Engineer: What is the target, and where does the binder sit?

Analyst: It is an autophagy-related protein from Steinernema, possibly a single domain. The binder, a nanobody, covers a helical stretch near the target's N-terminus and some nearby loops. All structures and binding effects here are computed predictions, not measurements.

Engineer: The target sequence is: MQRVSVFQWEHSLKERLADAEHILTESSGERVPVVVERVSQSNLQPIIRKNHAIPVHWNFMTFIMFVRKWLRLKPEESLVCIVNETIPSMTTTMGEIYKSHKQEDKFVYFHYCEENVFG

The starting nanobody is: QVQLQESGGGLVQAGGSLRLSCAASERSISLYTVGWFRQAPGREREFLAQINGSGSTTYYAESVKDRTTISRDNAKNTVYLEMNNLNADDTGIYFCAAQREYPVDEEDDKNYWGQGTQVTVSS

In silico complex, binder last:
Amino acid sequence: MQRVSVFQWEHSLKERLADAEHILTESSGERVPVVVERVSQSNLQPIIRKNHAIPVHWNFMTFIMFVRKWLRLKPEESLVCIVNETIPSMTTTMGEIYKSHKQEDKFVYFHYCEENVFG
Amino acid sequence: QVQLQESGGGLVQAGGSLRLSCAASERSISLYTVGWFRQAPGREREFLAQINGSGSTTYYAESVKDRTTISRDNAKNTVYLEMNNLNADDTGIYFCAAQREYPVDEEDDKNYWGQGTQVTVSS
Repeated sequence: MQRVSVFQWEHSLKERLADAEHILTESSGERVPVVVERVSQSNLQPIIRKNHAIPVHWNFMTFIMFVRKWLRLKPEESLVCIVNETIPSMTTTMGEIYKSHKQEDKFVYFHYCEENVFG
Repeated sequence: QVQLQESGGGLVQAGGSLRLSCAASERSISLYTVGWFRQAPGREREFLAQINGSGSTTYYAESVKDRTTISRDNAKNTVYLEMNNLNADDTGIYFCAAQREYPVDEEDDKNYWGQGTQVTVSS
């Protein structure tokens, strides 16, 4: 079962579509709309603004490093980012992930947690 | 258009229980999935539980599922949240929200939120 998104409860489909289409238009397709939310069991810090425009050519490793920096994680602290209950390959691009996992609102949804929470 | 009002908050001792009500007006809630959320100061709003319109399907956040129950009484147009074994981390403002099942127009696409009820857990 897909995880519940607080972003989807806080924003209507029409609002989310408008936001996603704005990101795509303003970036001329060079960025993809992404939502990043914390897994409820995680003790990691929340990311207050959930919607982001992520460069399409970043690979998943680069995206992970970005989230780690955002959370100010120390090197010994683990991080897992999940999309559709799976973990993409570190070399998969954000554009490929977006194409495979975007939802009807044109966002792709990641949930993050510590490795021991995921698994 | 649905109007939601939470009630049942207040001061609770650690180890105690809460029972919150989400009363709906203006429209029957029976065609809506209702969710409960909470927000502590300086924290993000957190999903707790949801229940579909008929009450046949419930879903709980893993962090609270062992001590939380969501239920509904459509005759009273009300959804309930019960949570046991409270601790200080449960302090916050609790919200209910409603999302239309099978929307047929733009007004059905709207999600409706209550104003919230404060729950404070003392040690």

Numbering runs sequentially along each chain, not by an antibody scheme. What touches what?

Analyst: Target W9 lies against binder T33, F37, Q50, A97, Q99 and W113. Binder D109, N111 and W113 hydrogen-bond to the target's backbone, while binder E44, R45 and E106 form salt bridges with target R38, E10 and K14, respectively. Each round's swap is compared with the parent, the best design so far.

Engineer: Could S28T, in the nanobody's CDR1, boost binding?

Analyst: No, predicted binding stays about level. Neither serine nor threonine makes steady contact with the target, so the added methyl group has nothing to engage. The parent keeps S28.

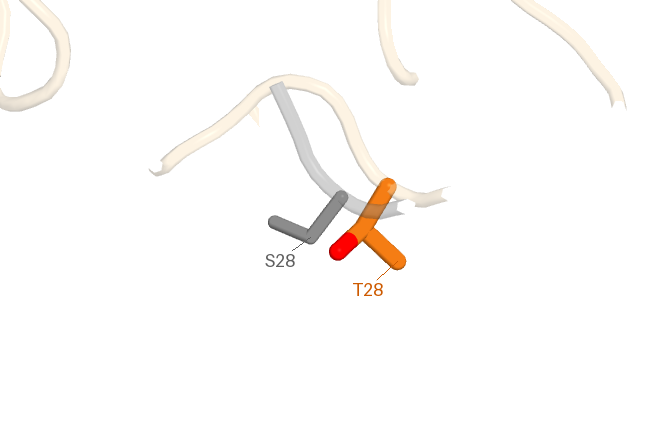
S28T, with no target residue near enough to draw; close-ups show old side chains in gray, new ones in orange and target residues in blue. The close-ups each come from a single predicted structure, whose polar contacts are dashed; only those that persist from model to model count as bonds in the text.

Engineer: True or false: N111V, in CDR3, would raise affinity.

Analyst: False; predicted affinity drops sharply. N111 hydrogen-bonds to the backbone of target Q8 and W9, and with valine there is no reliable binding pose. Valine's side chain cannot form hydrogen bonds, which probably contributes. The swap is dropped.

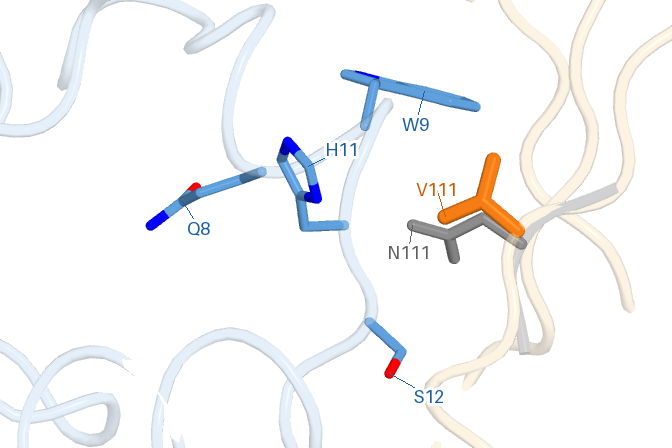
N111V overlaid on the parent's pose, with target Q8, W9, H11 and S12.

Engineer: How does V34M, in CDR1, look for binding?

Analyst: Poor; modelled binding deteriorates, so valine stays. Both residues only graze target W9, and the contacts don't explain the loss. This position usually faces a nanobody's core, so methionine may disturb the support for neighboring residues.

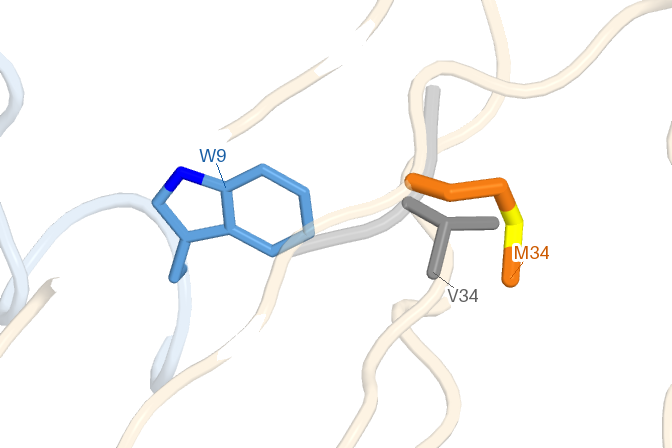
V34M beside target W9.

Engineer: Is N111D a gain or a loss?

Analyst: Seemingly a large loss, with no dependable pose predicted. Aspartate has nearly asparagine's shape, but it is charged and lacks the amide's hydrogen-bond donor. That likely makes it a poor partner for the backbone of target Q8 and W9. N111 stays.

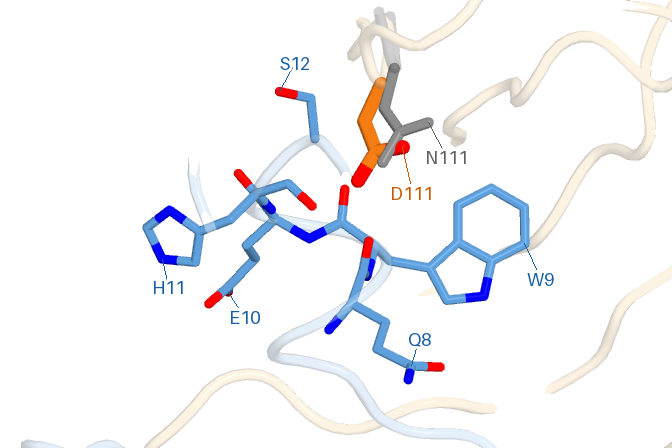
N111D overlaid on the parent's pose, with target Q8 through S12.

Engineer: True or false: N111Q would cost the nanobody some binding.

Analyst: True, much of the predicted binding is lost, and the pose becomes uncertain. Glutamine keeps the amide but carries it one carbon farther out. The bonds to target Q8 and W9 apparently need the right reach as well as the right chemistry, so the parent is unchanged.

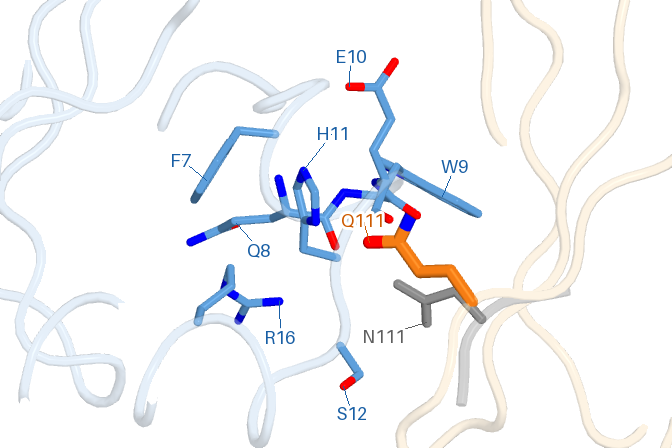
N111Q overlaid on the parent's pose, with target F7 through S12 and R16.

Engineer: Could Q99K, in CDR3, strengthen binding?

Analyst: Yes, it likely does. Glutamine and lysine both rest against target W9. Lysine's longer hydrocarbon stretch and positive tip can suit an aromatic ring, though that is an inference, since the contact is of the same kind. The Q99K design becomes the parent.

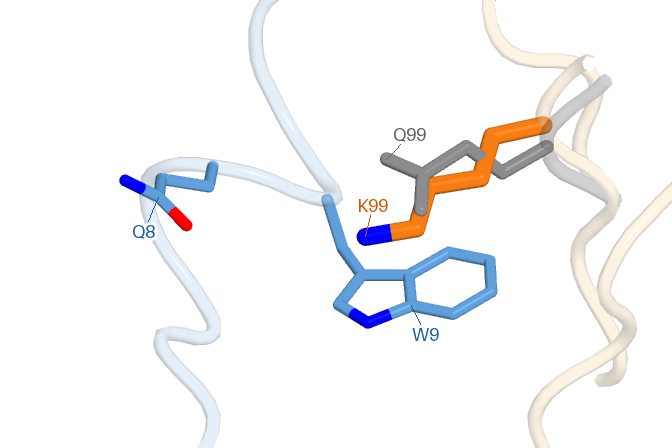
Q99K with target Q8 and W9.

Engineer: True or false: adding D108E, also in CDR3, would boost affinity.

Analyst: False; computed affinity falls steeply. D108 has no steady target contact, yet glutamate leaves the complex without a trustworthy pose. Contacts offer no explanation, though the shorter aspartate may help shape the loop. It is kept.

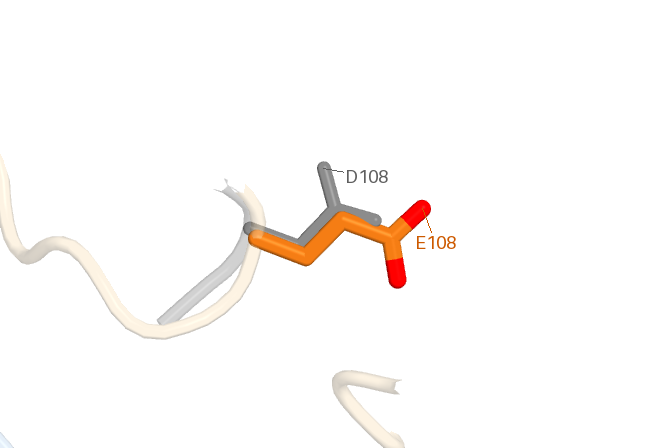
D108E, with no target residue near enough to draw.

Engineer: How does D109Q, next along the loop, look?

Analyst: Unremarkable, with predicted binding about unchanged. D109 lies against target L13 and hydrogen-bonds to the backbone of L13 and K14, whereas glutamine only brushes S12, L13 and K14. Those bonds seem dispensable, but nothing is gained, so D109 remains.

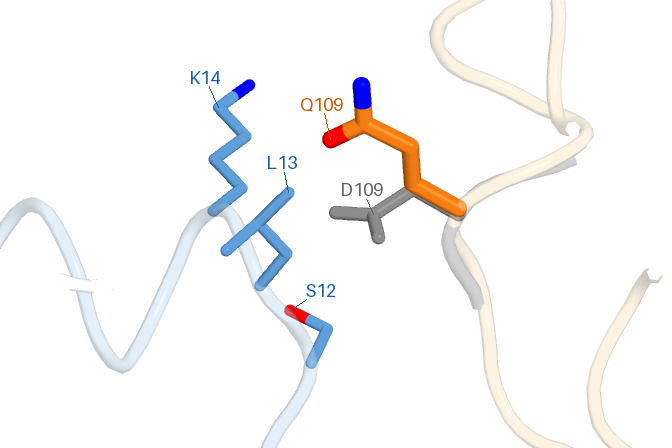
D109Q with target S12, L13 and K14.

Engineer: Gain or loss for E106I, in CDR3?

Analyst: A heavy loss, by prediction. E106 sits against target K14 and forms a salt bridge with it, while the isoleucine variant has no convincing pose. A branched hydrocarbon cannot pair with lysine's charge and may also change the loop's shape. The parent keeps glutamate.

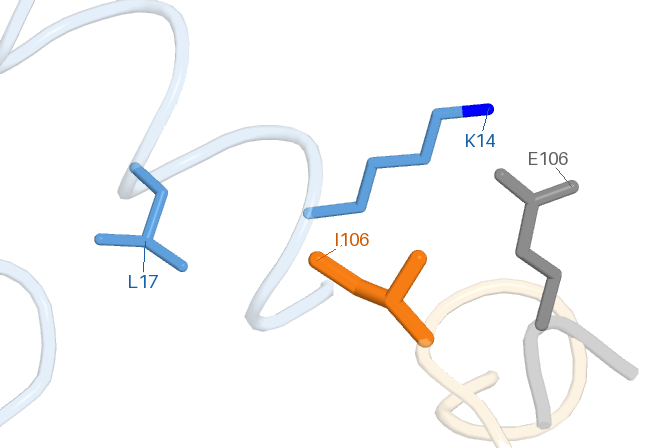
E106I with target K14 and L17.

Engineer: True or false: A97W, at the base of CDR3, would cost some binding.

Analyst: True; the expected loss is large. A97 nestles against target W9. With tryptophan, the nanobody takes a different pose in which residue 97 has no steady target contact. The bulky ring probably fills space that W9 needs, so alanine stays.

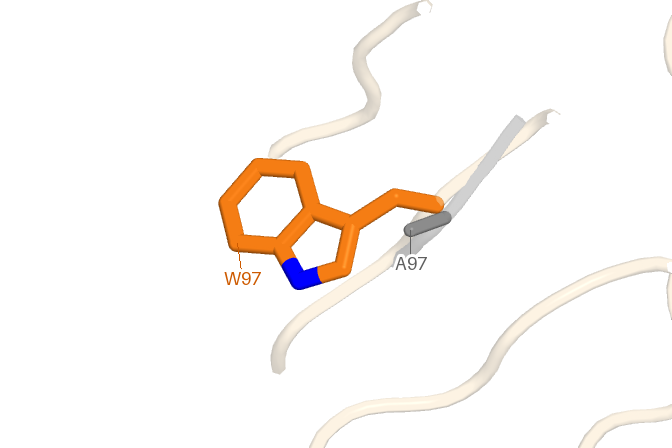
A97W, with the parent overlaid on the variant's pose and no target residue near enough to draw.

Engineer: Could D109S improve binding?

Analyst: No, binding likely holds level. Serine gives up aspartate's bonds to the backbone of target L13 and K14 and just skims S12. Neither the charge nor the size of aspartate appears essential here. The parent stands.

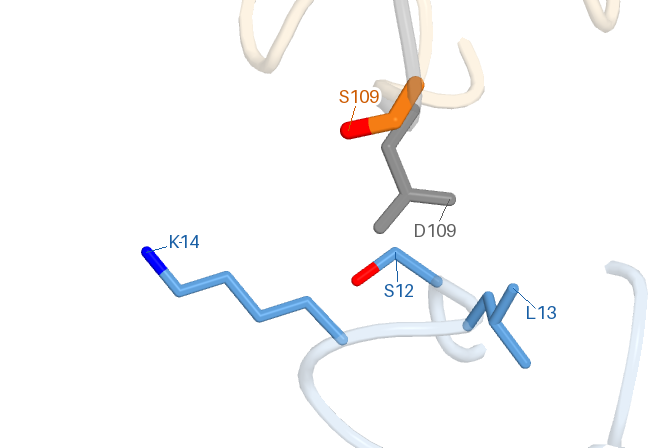
D109S with target S12, L13 and K14.

Engineer: True or false: D109E would increase affinity.

Analyst: False; predicted affinity is about the same. Glutamate keeps the charge but loses the backbone bonds, touching target S12 and L13 only lightly. Position 109 seems to accept polar residues of different lengths, and the swap is not carried forward.

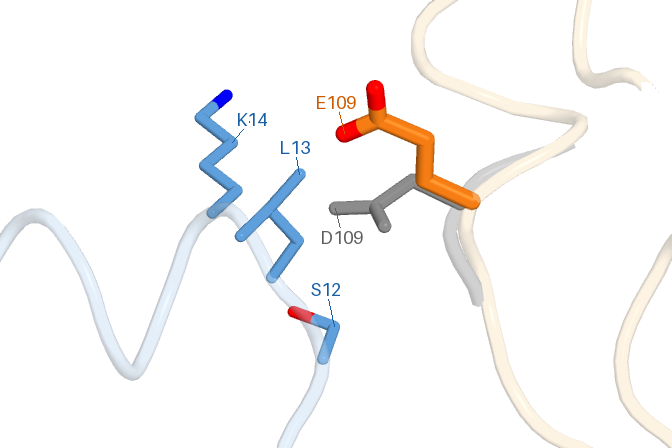
D109E with target S12, L13 and K14.

Engineer: How does N111W look for binding?

Analyst: Very poor; modelled binding falls a long way and no credible pose emerges. A large indole is unlikely to fit where asparagine meets the backbone of target Q8 and W9. As with valine, aspartate and glutamine, the short neutral amide is gone. N111 is retained.

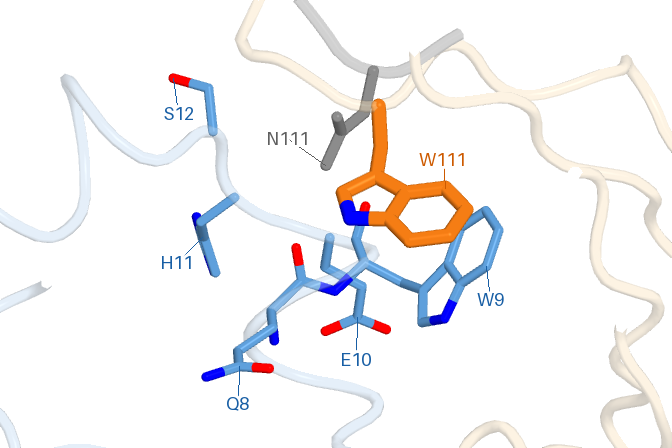
N111W overlaid on the parent's pose, with target Q8 through S12.

Engineer: Is G35D, in CDR1, a gain or a loss?

Analyst: Seemingly a severe loss, with the predicted pose left in doubt. G35 makes only glancing contact with target W9, but having no side chain may be its value. Aspartate would put bulk and charge beside that ring. Glycine stays.

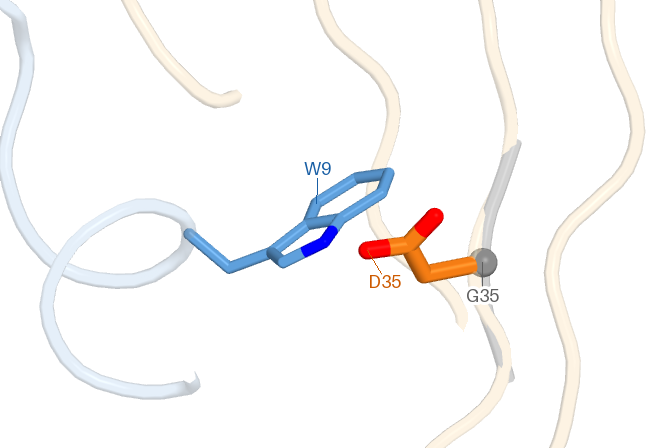
G35D overlaid on the parent's pose, with target W9.

Engineer: True or false: G35R would give up some binding.

Analyst: True, predicted binding declines, though less than with aspartate. The nanobody shifts to another pose, and glycine's light touch on target W9 gives way to no steady contact. Since both charges do harm, crowding is the likelier shared cause. The swap is discarded.

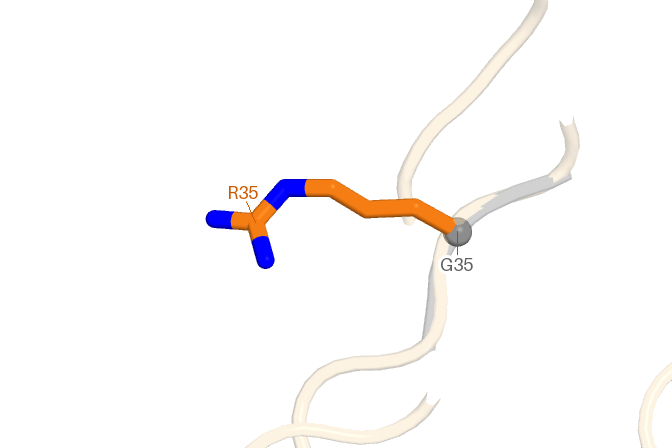
G35R, with the parent overlaid on the variant's pose and no target residue near enough to draw.

Engineer: Could Y102P, in CDR3, boost binding?

Analyst: Yes, it likely boosts binding greatly. Neither tyrosine nor proline holds a steady contact with the target, so the changes lie elsewhere. Binder E101 now lies against target L13 and forms a salt bridge with R16, and binder D109 gains a backbone hydrogen bond to S12. Meanwhile, binder R45 loses its salt bridge with target E10, E62 leaves Q41, and E106 no longer rests on K14. Proline restricts the backbone and may favor a loop shape that presents E101 to the helix. This variant becomes the parent.

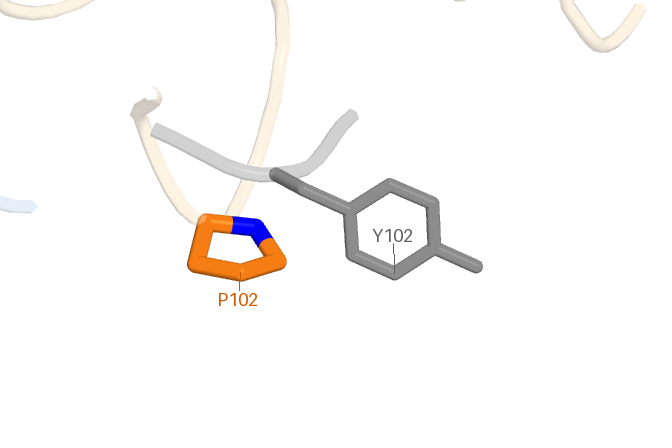
Y102P, with the parent overlaid on the variant's pose and no target residue near enough to draw.

Engineer: Which design is best overall?

Analyst: The one carrying Q99K and Y102P. Its predicted binding is far better than the starting nanobody's, and its modelled interface is confident.

Its sequence is: QVQLQESGGGLVQAGGSLRLSCAASERSISLYTVGWFRQAPGREREFLAQINGSGSTTYYAESVKDRTTISRDNAKNTVYLEMNNLNADDTGIYFCAAKREPPVDEEDDKNYWGQGTQVTVSS

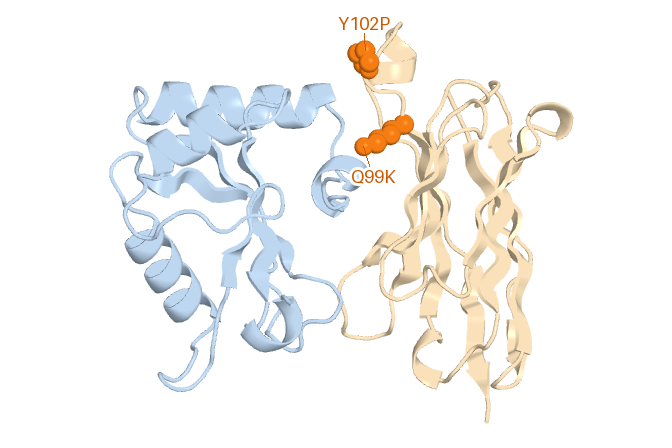
The whole final complex, with the target in pale blue, the binder in pale orange and the side chains changed by Q99K and Y102P as orange spheres.

Engineer: So what does this target want from a binder?

Analyst: The predictions favor a snug pocket for target W9, lined by binder T33, F37, Q50, A97, K99 and W113. Lysine does better than glutamine at 99, and the small G35 and A97 seem to leave the ring room. They also favor asparagine at binder 111, which in the final design hydrogen-bonds to the backbone of target Q8, W9 and H11.

Around that center, acidic binder residues meet basic target ones: E101 with R16, D109 with K14, and E44 with R38. Binder F47 and Y59 cover target V4 with aromatic rings. Of these positions, only 109 is varied here, and it tolerates other polar residues in the design preceding Y102P. Proline is favored at 102, probably for loop shape.

The predictions argue against bulk at binder 35 or 97, replacing N111, methionine at 34 and isoleucine at 106. They also disfavor lengthening D108, even though it makes no steady contact with the target.